# A nanobody against aspartyl beta-hydroxylase

A lone tryptophan sits among the histidines, arginines and aliphatic side chains of this site on aspartyl beta-hydroxylase from Hyphomicrobiales. Which side chains should a nanobody bring to it?

Target sequence, possibly a single domain: MQCPDRLRLPLSFDADQLAADLVRLSATRWIDHFVTQNYEGSWSVIPLRAPAGARHPVKMIYADPTATDFEDTPMLAECPYFRAVLSSLACPLQAVRLMRLTPGSVIREHTDLDLSFERGSVRLHIPVITNAGVEFDLNRRRVIMEAGSCWYLRLSDPHRVANRGETDRVHLVIDAAVNDWVASLFAAAMRE

Starting nanobody: DVQLVESGGGLVQPGGSLRLSCAASGDISNILILGWYRQAPGKQRELVATIYPKGDTEYADSVKGRFTISRDNAKNTVYLQMNSLRPEDTAVYYCNAEKYIFFDQMKKYWGQGTLVTVSS

Co-folded model of the target and the binder:
């Protein structure tokens, strides 16, 4: 299946319930991204699923290409709606993270290895809170994603993110293995 | 690529001390995690000590209070100070580095190992 670089998936989630779960999480749960050369400002992560046995913040928020087993973190237990969202995805889940980019912050243009439908691992984005000043550029063309929508983005292609607004931007970011359910979901999205 | 070269192993009597060094070279930008593992004959490789980007550390229970991991970022070198050595510490000690290759992906690198023998 030849997949475009961006797909809005036929999944919609309740933006108010997403935001309510975000509010349940303590501000101390945010872990600053450790590779500061990749961003300007503040970019931080709450791990909701991490490699099994990962206890240190670095291990919990970074992708380990050798990791094969993932487990829920205590932070996910605090989030009943995020759990419902994840349960609705009939595919093997890998890392799941909340990613926060504060006003004025920028994630520099880069690629993520092997994150494409054709390579068998996809990264899905569900905006939890967002604003009109958020710039998500993929292949140097803007992607507009509203809260509660669900998107496939081919992040093995060049992309960057900036928050030019006055409020935080938070996405629920889900890594998943491609199976027949994912393939059918993507096929349905491409017919729309 | 990252290259890791260990040194400082050798023969030491029980109760003695050794200091292992591991020099990193090559493309060493974005090495976030440094550590030491060991492998005794017939056993699996096991974690000894890890040092994280903010300087915090983790140790295997069997070495806590006796071993100290540290690093010198200017020399791109990680150290393992091993005190109060015991025969059960006899193993090949391997340096480990985890480098951030892409946005949120780490790659693991290993040295060739240095033998530590604790024997009377």
């Amino acid at each position: 299946m030849q997949c475009p670089d961006r797909l809005r998936l036929p999944l919609s989630f309740d933006a108010d319930q997403l935001a309510a779960d975000l509010v349940r999480l303590s501000a101390t749960r945010w872990i600053d991204h450790f590779v500061t050369q990749n961003y300007e400002g503040s970019w931080s992560v709450i791990p909701l699923r991490a490699p099994a046995g990962a206890r240190h913040p670095v291990k919990m928020i970074y992708a380990d290409p050798t990791a094969t087993d993932f487990e829920d973190t205590p932070m996910l237990a605090e989030c009943p709606y995020f759990r419902a969202v994840l349960s609705s995805l009939a595919c093997p889940l890998q890392a799941v993270r909340l990613m926060r980019l504060t006003p004025g912050s920028v994630i520099r243009e880069h690629t993520d290895l092997d994150l494409s439908f054709e390579r068998g691992s996809v990264r899905l984005h569900i905006p939890v809170i967002t604003n009109a000043g958020v710039e998500f550029d993929l292949n140097r063309r803007r992607v507009i994603m509203e809260a509660g929508s669900c998107w496939y983005l081919r992040l093995s292609d060049p992309h960057r993110v900036a928050n030019r607004g006055e409020t935080d931007r938070v996405h629920l970011v889900i890594d998943a293995a491609v199976n027949d359910w994912v393939a059918s979901l993507f096929a349905a999205a491409m017919r729309e | 690529d990252v290259q890791l070269v260990e040194s400082g192993g050798g023969l030491v009597q029980p109760g003695g001390s050794l200091r292992l060094s591991c020099a990193a070279s090559g493309d060493i930008s974005n090495i976030l995690i440094l550590g030491w593992y060991r492998q005794a004959p017939g056993k699996q490789r096991e974690l000894v000590a890890t040092i994280y980007p903010k300087g915090d550390t983790e140790y295997a229970d069997s070495v806590k209070g006796r071993f100290t991991i540290s690093r010198d970022n200017a020399k791109n070198t990680v150290y393992l100070q091993m005190n109060s050595l015991r025969p059960e510490d006899t193993a090949v000690y391997y340096c480990n580095a985890e480098k951030y290759i892409f946005f949120d992906q780490m790659k693991k690198y290993w040295g060739q190992g240095t033998l530590v023998t604790v024997s009377s």

All structures and changes in binding here are computed, and no measurement has confirmed them. Numbering is sequential along each chain, not an antibody scheme. Each round makes replacements in the incumbent, the best binder so far, and is compared with it.

## The binder's CDR1 and CDR2

Round 1. What does Asn30Ser/Tyr52Trp do? In CDR1, Asn30 grazes the target's Gln37; in CDR2, Tyr52 rests on its His56, Val58 and Lys59.

Result: The design ranks worse, so the starting sequence stays. No reliable pose emerges, leaving no contacts to explain why.

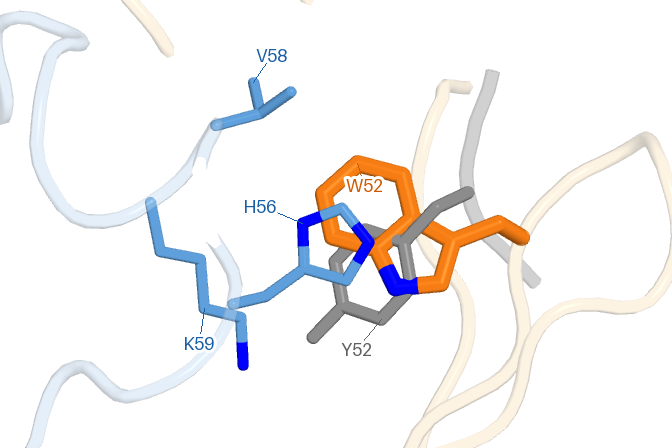
Tyr52Trp beside the target's His56, Val58 and Lys59, with the old side chain gray, the new one orange and target residues blue. In every panel, a dashed line is a polar contact in that particular model; a bond that most other predictions lack is treated as absent in the text.

## CDR3 and the surface around the target's Trp43

Round 2. How does Phe102Tyr/Phe103Ile fare? Phe102 touches the target's Leu113, and Phe103 its Trp43, Ile107 and His110.

Result: Predicted binding is weaker. Tyr102 keeps its partner, while Ile103 trades the target's Ile107 for Asn38. The smaller side chain may fill this space less well.

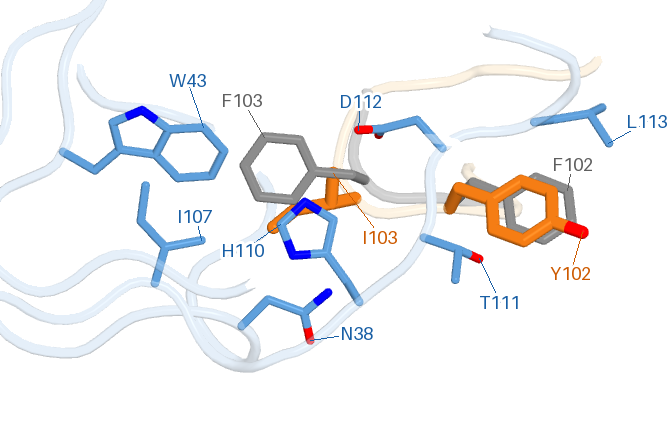
Phe102Tyr/Phe103Ile near the target's Trp43, Ile107, His110 and Leu113.

Round 3. What about Tyr100Ile/Met106Leu? Tyr100 touches the target's Val35 and hydrogen-bonds to Asn38. Met106 lies against the target's Tyr62, with a backbone hydrogen bond to Ala63.

Result: This pair ranks better and is carried forward. Ile100 loses the hydrogen bond but adds the target's Tyr62; Leu106 keeps the old contacts and adds Val58 and Lys59. Broader nonpolar packing plausibly helps, though neither replacement can take sole credit.

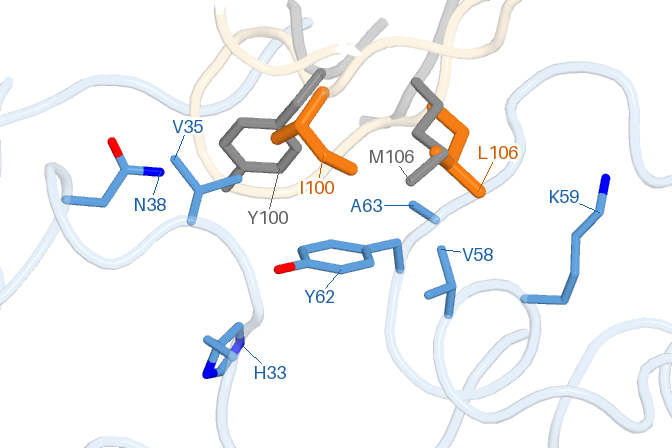
Tyr100Ile/Met106Leu near the target's Val35, Val58, Lys59 and Tyr62.

Round 4. What follows from Phe103Gln/Asp104Asn/Leu106Val? Phe103 now touches the target's Asn38, Ile107, Arg108 and His110. Asp104 forms salt bridges with the target's Arg97 and Arg123, close to the like-charged Asp112. Leu106 covers the target's Val58, Lys59 and Tyr62.

Result: The change is predicted to be harmful. The pose shifts, Gln103 retains only the target's His110, and Val106 loses Val58 and Lys59. Neutral Asn104 hydrogen-bonds to the target's His33 but cannot form salt bridges. Any of these losses could matter.

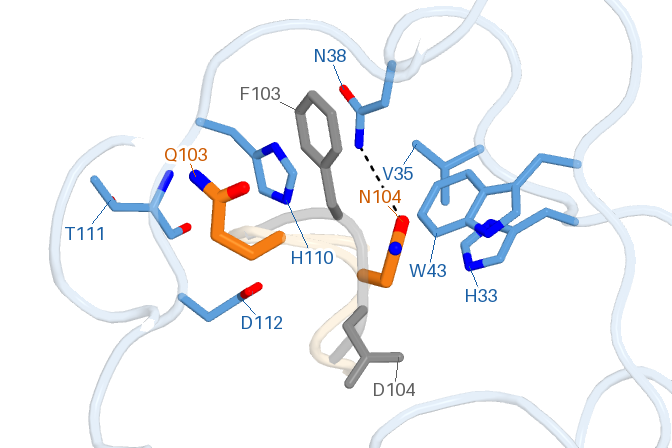
Phe103Gln/Asp104Asn near the target's His33, Trp43 and His110.

Round 5. Where does Phe102Leu/Phe103Asn/Gln105Ile lead? Phe102 meets the target's Leu113, Phe103 spans its Asn38, Ile107, Arg108 and His110, and Gln105 brushes its Ala63, Pro65 and Leu113.

Result: Predicted binding is far weaker. Leu102 holds the target's Leu113, and Ile105 settles on Pro65 and Leu113. Asn103 hydrogen-bonds to the target's Asn38 and His110 but loses Ile107 and Arg108, suggesting that these bonds substitute poorly for a ring.

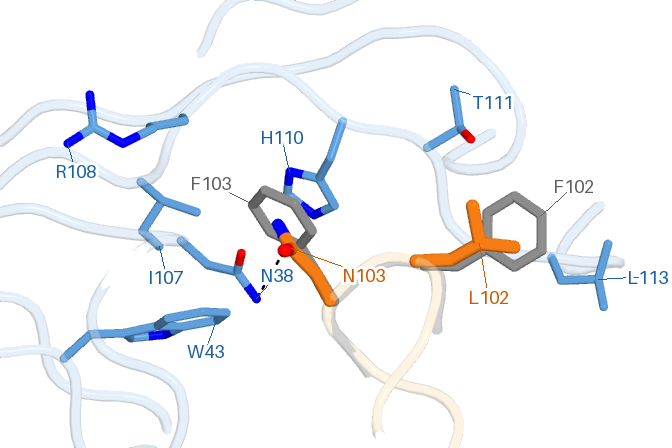
Phe102Leu/Phe103Asn near the target's Asn38, His110 and Leu113.

Round 6. What happens with Phe102Trp/Phe103Trp/Asp104Trp? The phenylalanines contact the target's Leu113 and the patch around His110, while Asp104 pairs with its Arg97 and Arg123.

Result: It ranks far worse. Trp102 stays on the target's Leu113, Trp103 swaps Ile107 for Trp43, and Trp104 reaches His33, Trp43, Arg97 and Met99. The added bulk apparently cannot repay the lost salt bridges, and it may crowd the loop.

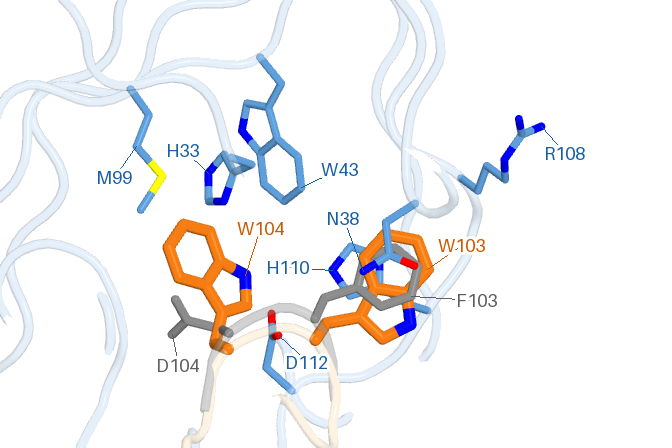
Phe103Trp/Asp104Trp near the target's His33, Trp43, Met99 and His110.

Round 7. And Phe103Val/Asp104Gln? Again the starting points are the ring beside the target's His110 and the carboxylate between its Arg97 and Arg123.

Result: The incumbent stays, as predicted binding is weaker. Val103 gains the target's Trp43 but loses Ile107 and Arg108. Gln104 exchanges repulsion from the target's Asp112 for a hydrogen bond, yet forfeits both salt bridges, probably a poor bargain.

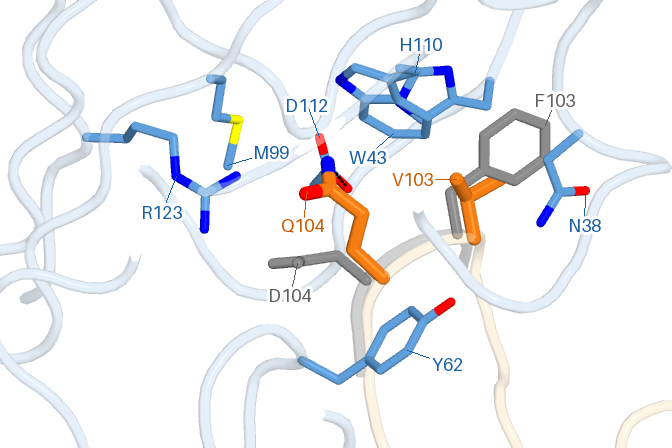
Phe103Val/Asp104Gln near the target's Trp43, His110, Asp112 and Arg123.

## The target's Val35 and Tyr62

Round 8. How does Leu32Arg/Ile100Leu/Phe103Ile compare? Leu32, in CDR1, nestles among the target's Phe34, Val35, Val58 and Tyr62. Ile100 shares the target's Val35 and Tyr62, and Phe103 lies by its Ile107 and His110.

Result: These replacements are predicted to be very harmful. Leu100 keeps both partners, but Arg32 holds only the target's Val35, and Ile103 again misses Ile107. A charge probably suits Leu32's nonpolar surroundings poorly, although its effect is not isolated.

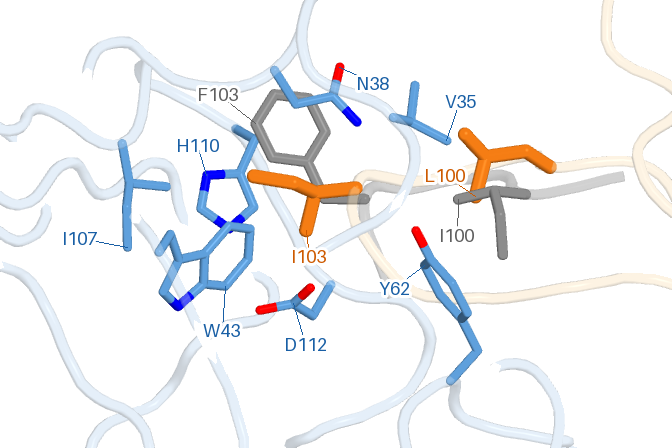
Ile100Leu/Phe103Ile near the target's Val35, Tyr62, Ile107 and His110.

Round 9. What comes of Ile33Leu/Ile100Glu? Ile33, in CDR1, touches the target's Val58 and Lys59, and Ile100 its Val35 and Tyr62.

Result: Predicted binding is stronger, making this the new incumbent. Leu33 keeps only the target's Lys59. Glu100 preserves the packing and restores a hydrogen bond to the target's Asn38. Its carbon stem and polar tip may serve both needs together.

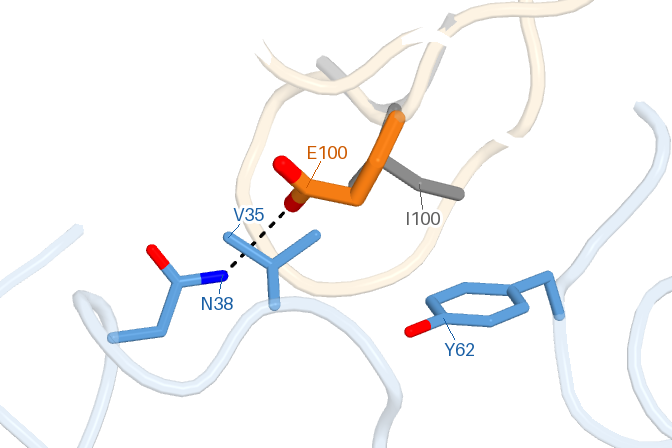
Ile100Glu beside the target's Val35, Asn38 and Tyr62.

## The target's His56 to Thr66 and the CDR3 tip

Round 10. What is the effect of Tyr52Leu/Asp104Glu? Tyr52 leans on the target's His56 and Val58, and Asp104 bridges its Arg97 and Arg123.

Result: The design ranks far worse. Leu52 keeps both partners, but the binder's Asp56 loses its hydrogen bond to the target's His56. Glu104 touches the target's Trp43 and pairs with Arg123 alone, so length may matter as well as charge.

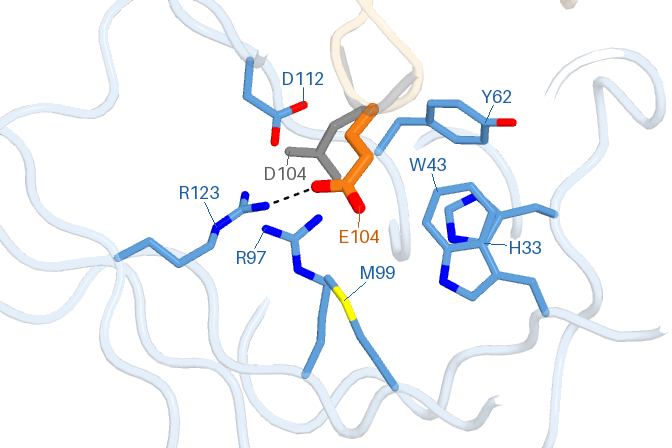
Asp104Glu near the target's Trp43, Arg97, Asp112 and Arg123.

Round 11. What does Glu98Gly/Phe102Asn/Lys108Arg bring? Glu98 by now has no stable partner, and Phe102 touches the target's Leu113. Lys108 forms a salt bridge with the target's Asp64 and a hydrogen bond with Thr66.

Result: The trio is predicted to be helpful and becomes the incumbent. Gly98 makes no lasting contact, and Asn102 only skims the target. Binder Arg108 keeps the salt bridge and lies against the target's Pro65 and Thr66, perhaps aided by its flat guanidinium group. The binder's Glu58 also pairs with the target's Lys59, and Gln105 settles on Ala63 and Leu113.

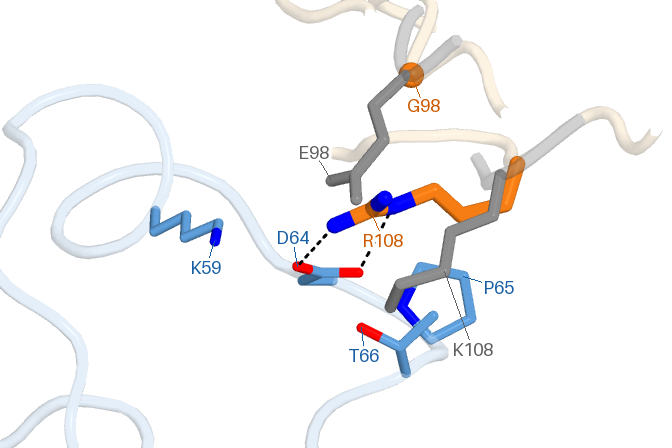
Glu98Gly/Lys108Arg near the target's Lys59, Asp64, Pro65 and Thr66.

Round 12. How about Tyr52Glu/Phe103Glu? Tyr52 contacts the target's His56 and Val58; Phe103 contacts its Asn38, Trp43, Ile107, Arg108 and His110.

Result: Far weaker binding is predicted. The glutamates keep every partner except the target's Arg108, and add hydrogen bonds to its Val58 backbone and Asn38. Contacts alone hardly explain this; removing water from two carboxylates may be costly.

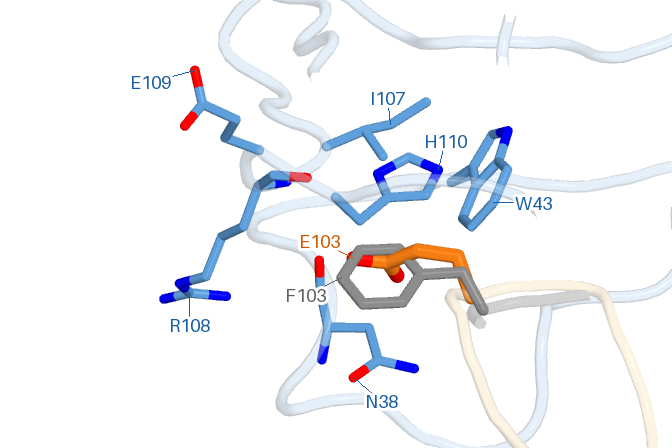
Phe103Glu near the target's Asn38, Trp43, Ile107, Arg108 and His110.

Round 13. Where does Asn102Val/Asp104Val land? Asn102 skims the target's loop from His110 to Leu113, and Asp104 holds its Arg97 and Arg123.

Result: It ranks far below the incumbent. Val102 meets the target's Leu113, and Val104 its His33, Trp43 and Tyr62. The backbone bond to the target's Ala63 survives, pointing to the missing salt bridges as the likely cost.

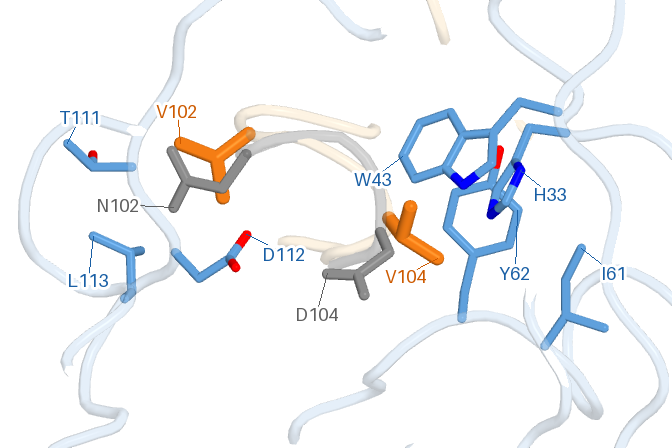
Asn102Val/Asp104Val near the target's His33, Trp43, Tyr62 and Leu113.

Round 14. What does Asn30Thr/Asp56Ser/Arg108Lys change? Asn30 touches the target's Val35, and Asp56 hydrogen-bonds to its His56. Binder Arg108 engages the target's Asp64, Pro65 and Thr66.

Result: Predicted binding is weaker. Thr30 and Ser56 preserve their contacts. Lys108 keeps the salt bridge but leaves the target's Pro65 and Thr66, while Leu106 slips off Tyr62 and Asp64. Lost packing is the likeliest cause.

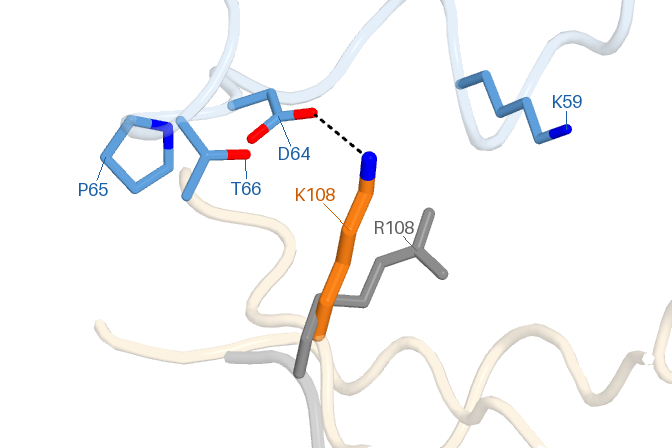
Arg108Lys near the target's Asp64, Pro65 and Thr66.

Round 15. How does Asn102Leu/Arg108Met turn out? Asn102 has only glancing contacts around the target's Leu113, while binder Arg108 pairs with the target's Asp64 and covers Pro65 and Thr66.

Result: The pair ranks worse. Leu102 rests on the target's Thr111, Asp112 and Leu113, but Met108 retains only Pro65. The new packing seems not to offset the lost salt bridge.

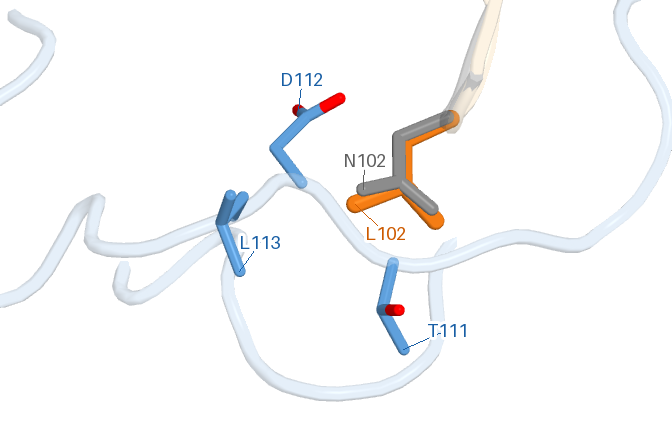
Asn102Leu beside the target's Thr111, Asp112 and Leu113.

## The whole interface

The best design is the one from round 11. It carries Ile33Leu/Glu98Gly/Tyr100Glu/Phe102Asn/Met106Leu/Lys108Arg, ranks far better than the start, and has a confidently predicted interface.

Final nanobody: DVQLVESGGGLVQPGGSLRLSCAASGDISNILLLGWYRQAPGKQRELVATIYPKGDTEYADSVKGRFTISRDNAKNTVYLQMNSLRPEDTAVYYCNAGKEINFDQLKRYWGQGTLVTVSS

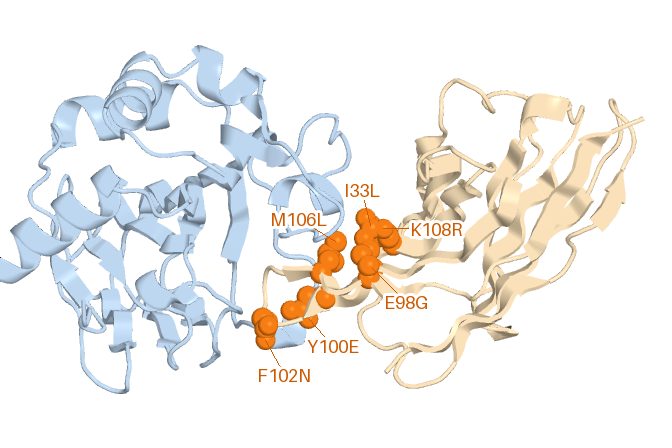
The final complex, with the target pale blue, the binder pale orange and side chains that differ from the start as orange spheres.

What does this target want? The predictions favor phenylalanine at binder position 103, against the target's Trp43, Ile107 and His110, and aspartate at 104, reaching both Arg97 and Arg123. Every design that changes either ranks worse, though always with other replacements alongside.

They also favor binder Glu100, combining packing with a hydrogen bond to the target's Asn38, and Leu106 against its Tyr62, with the backbones of 104 and 106 bonded to its Ala63. Arginine at binder position 108 supplies both charge and packing along the target's Asp64, Pro65 and Thr66. Nonpolar Leu32 and aromatic Tyr52 support the interface, while position 102 appears not to need a large hydrophobic side chain.

The predictions argue against shrinking or charging the ring at binder position 103, neutralizing or lengthening 104, and putting a charge at 32 or 52. Extra contacts do not appear to compensate when those features are lost.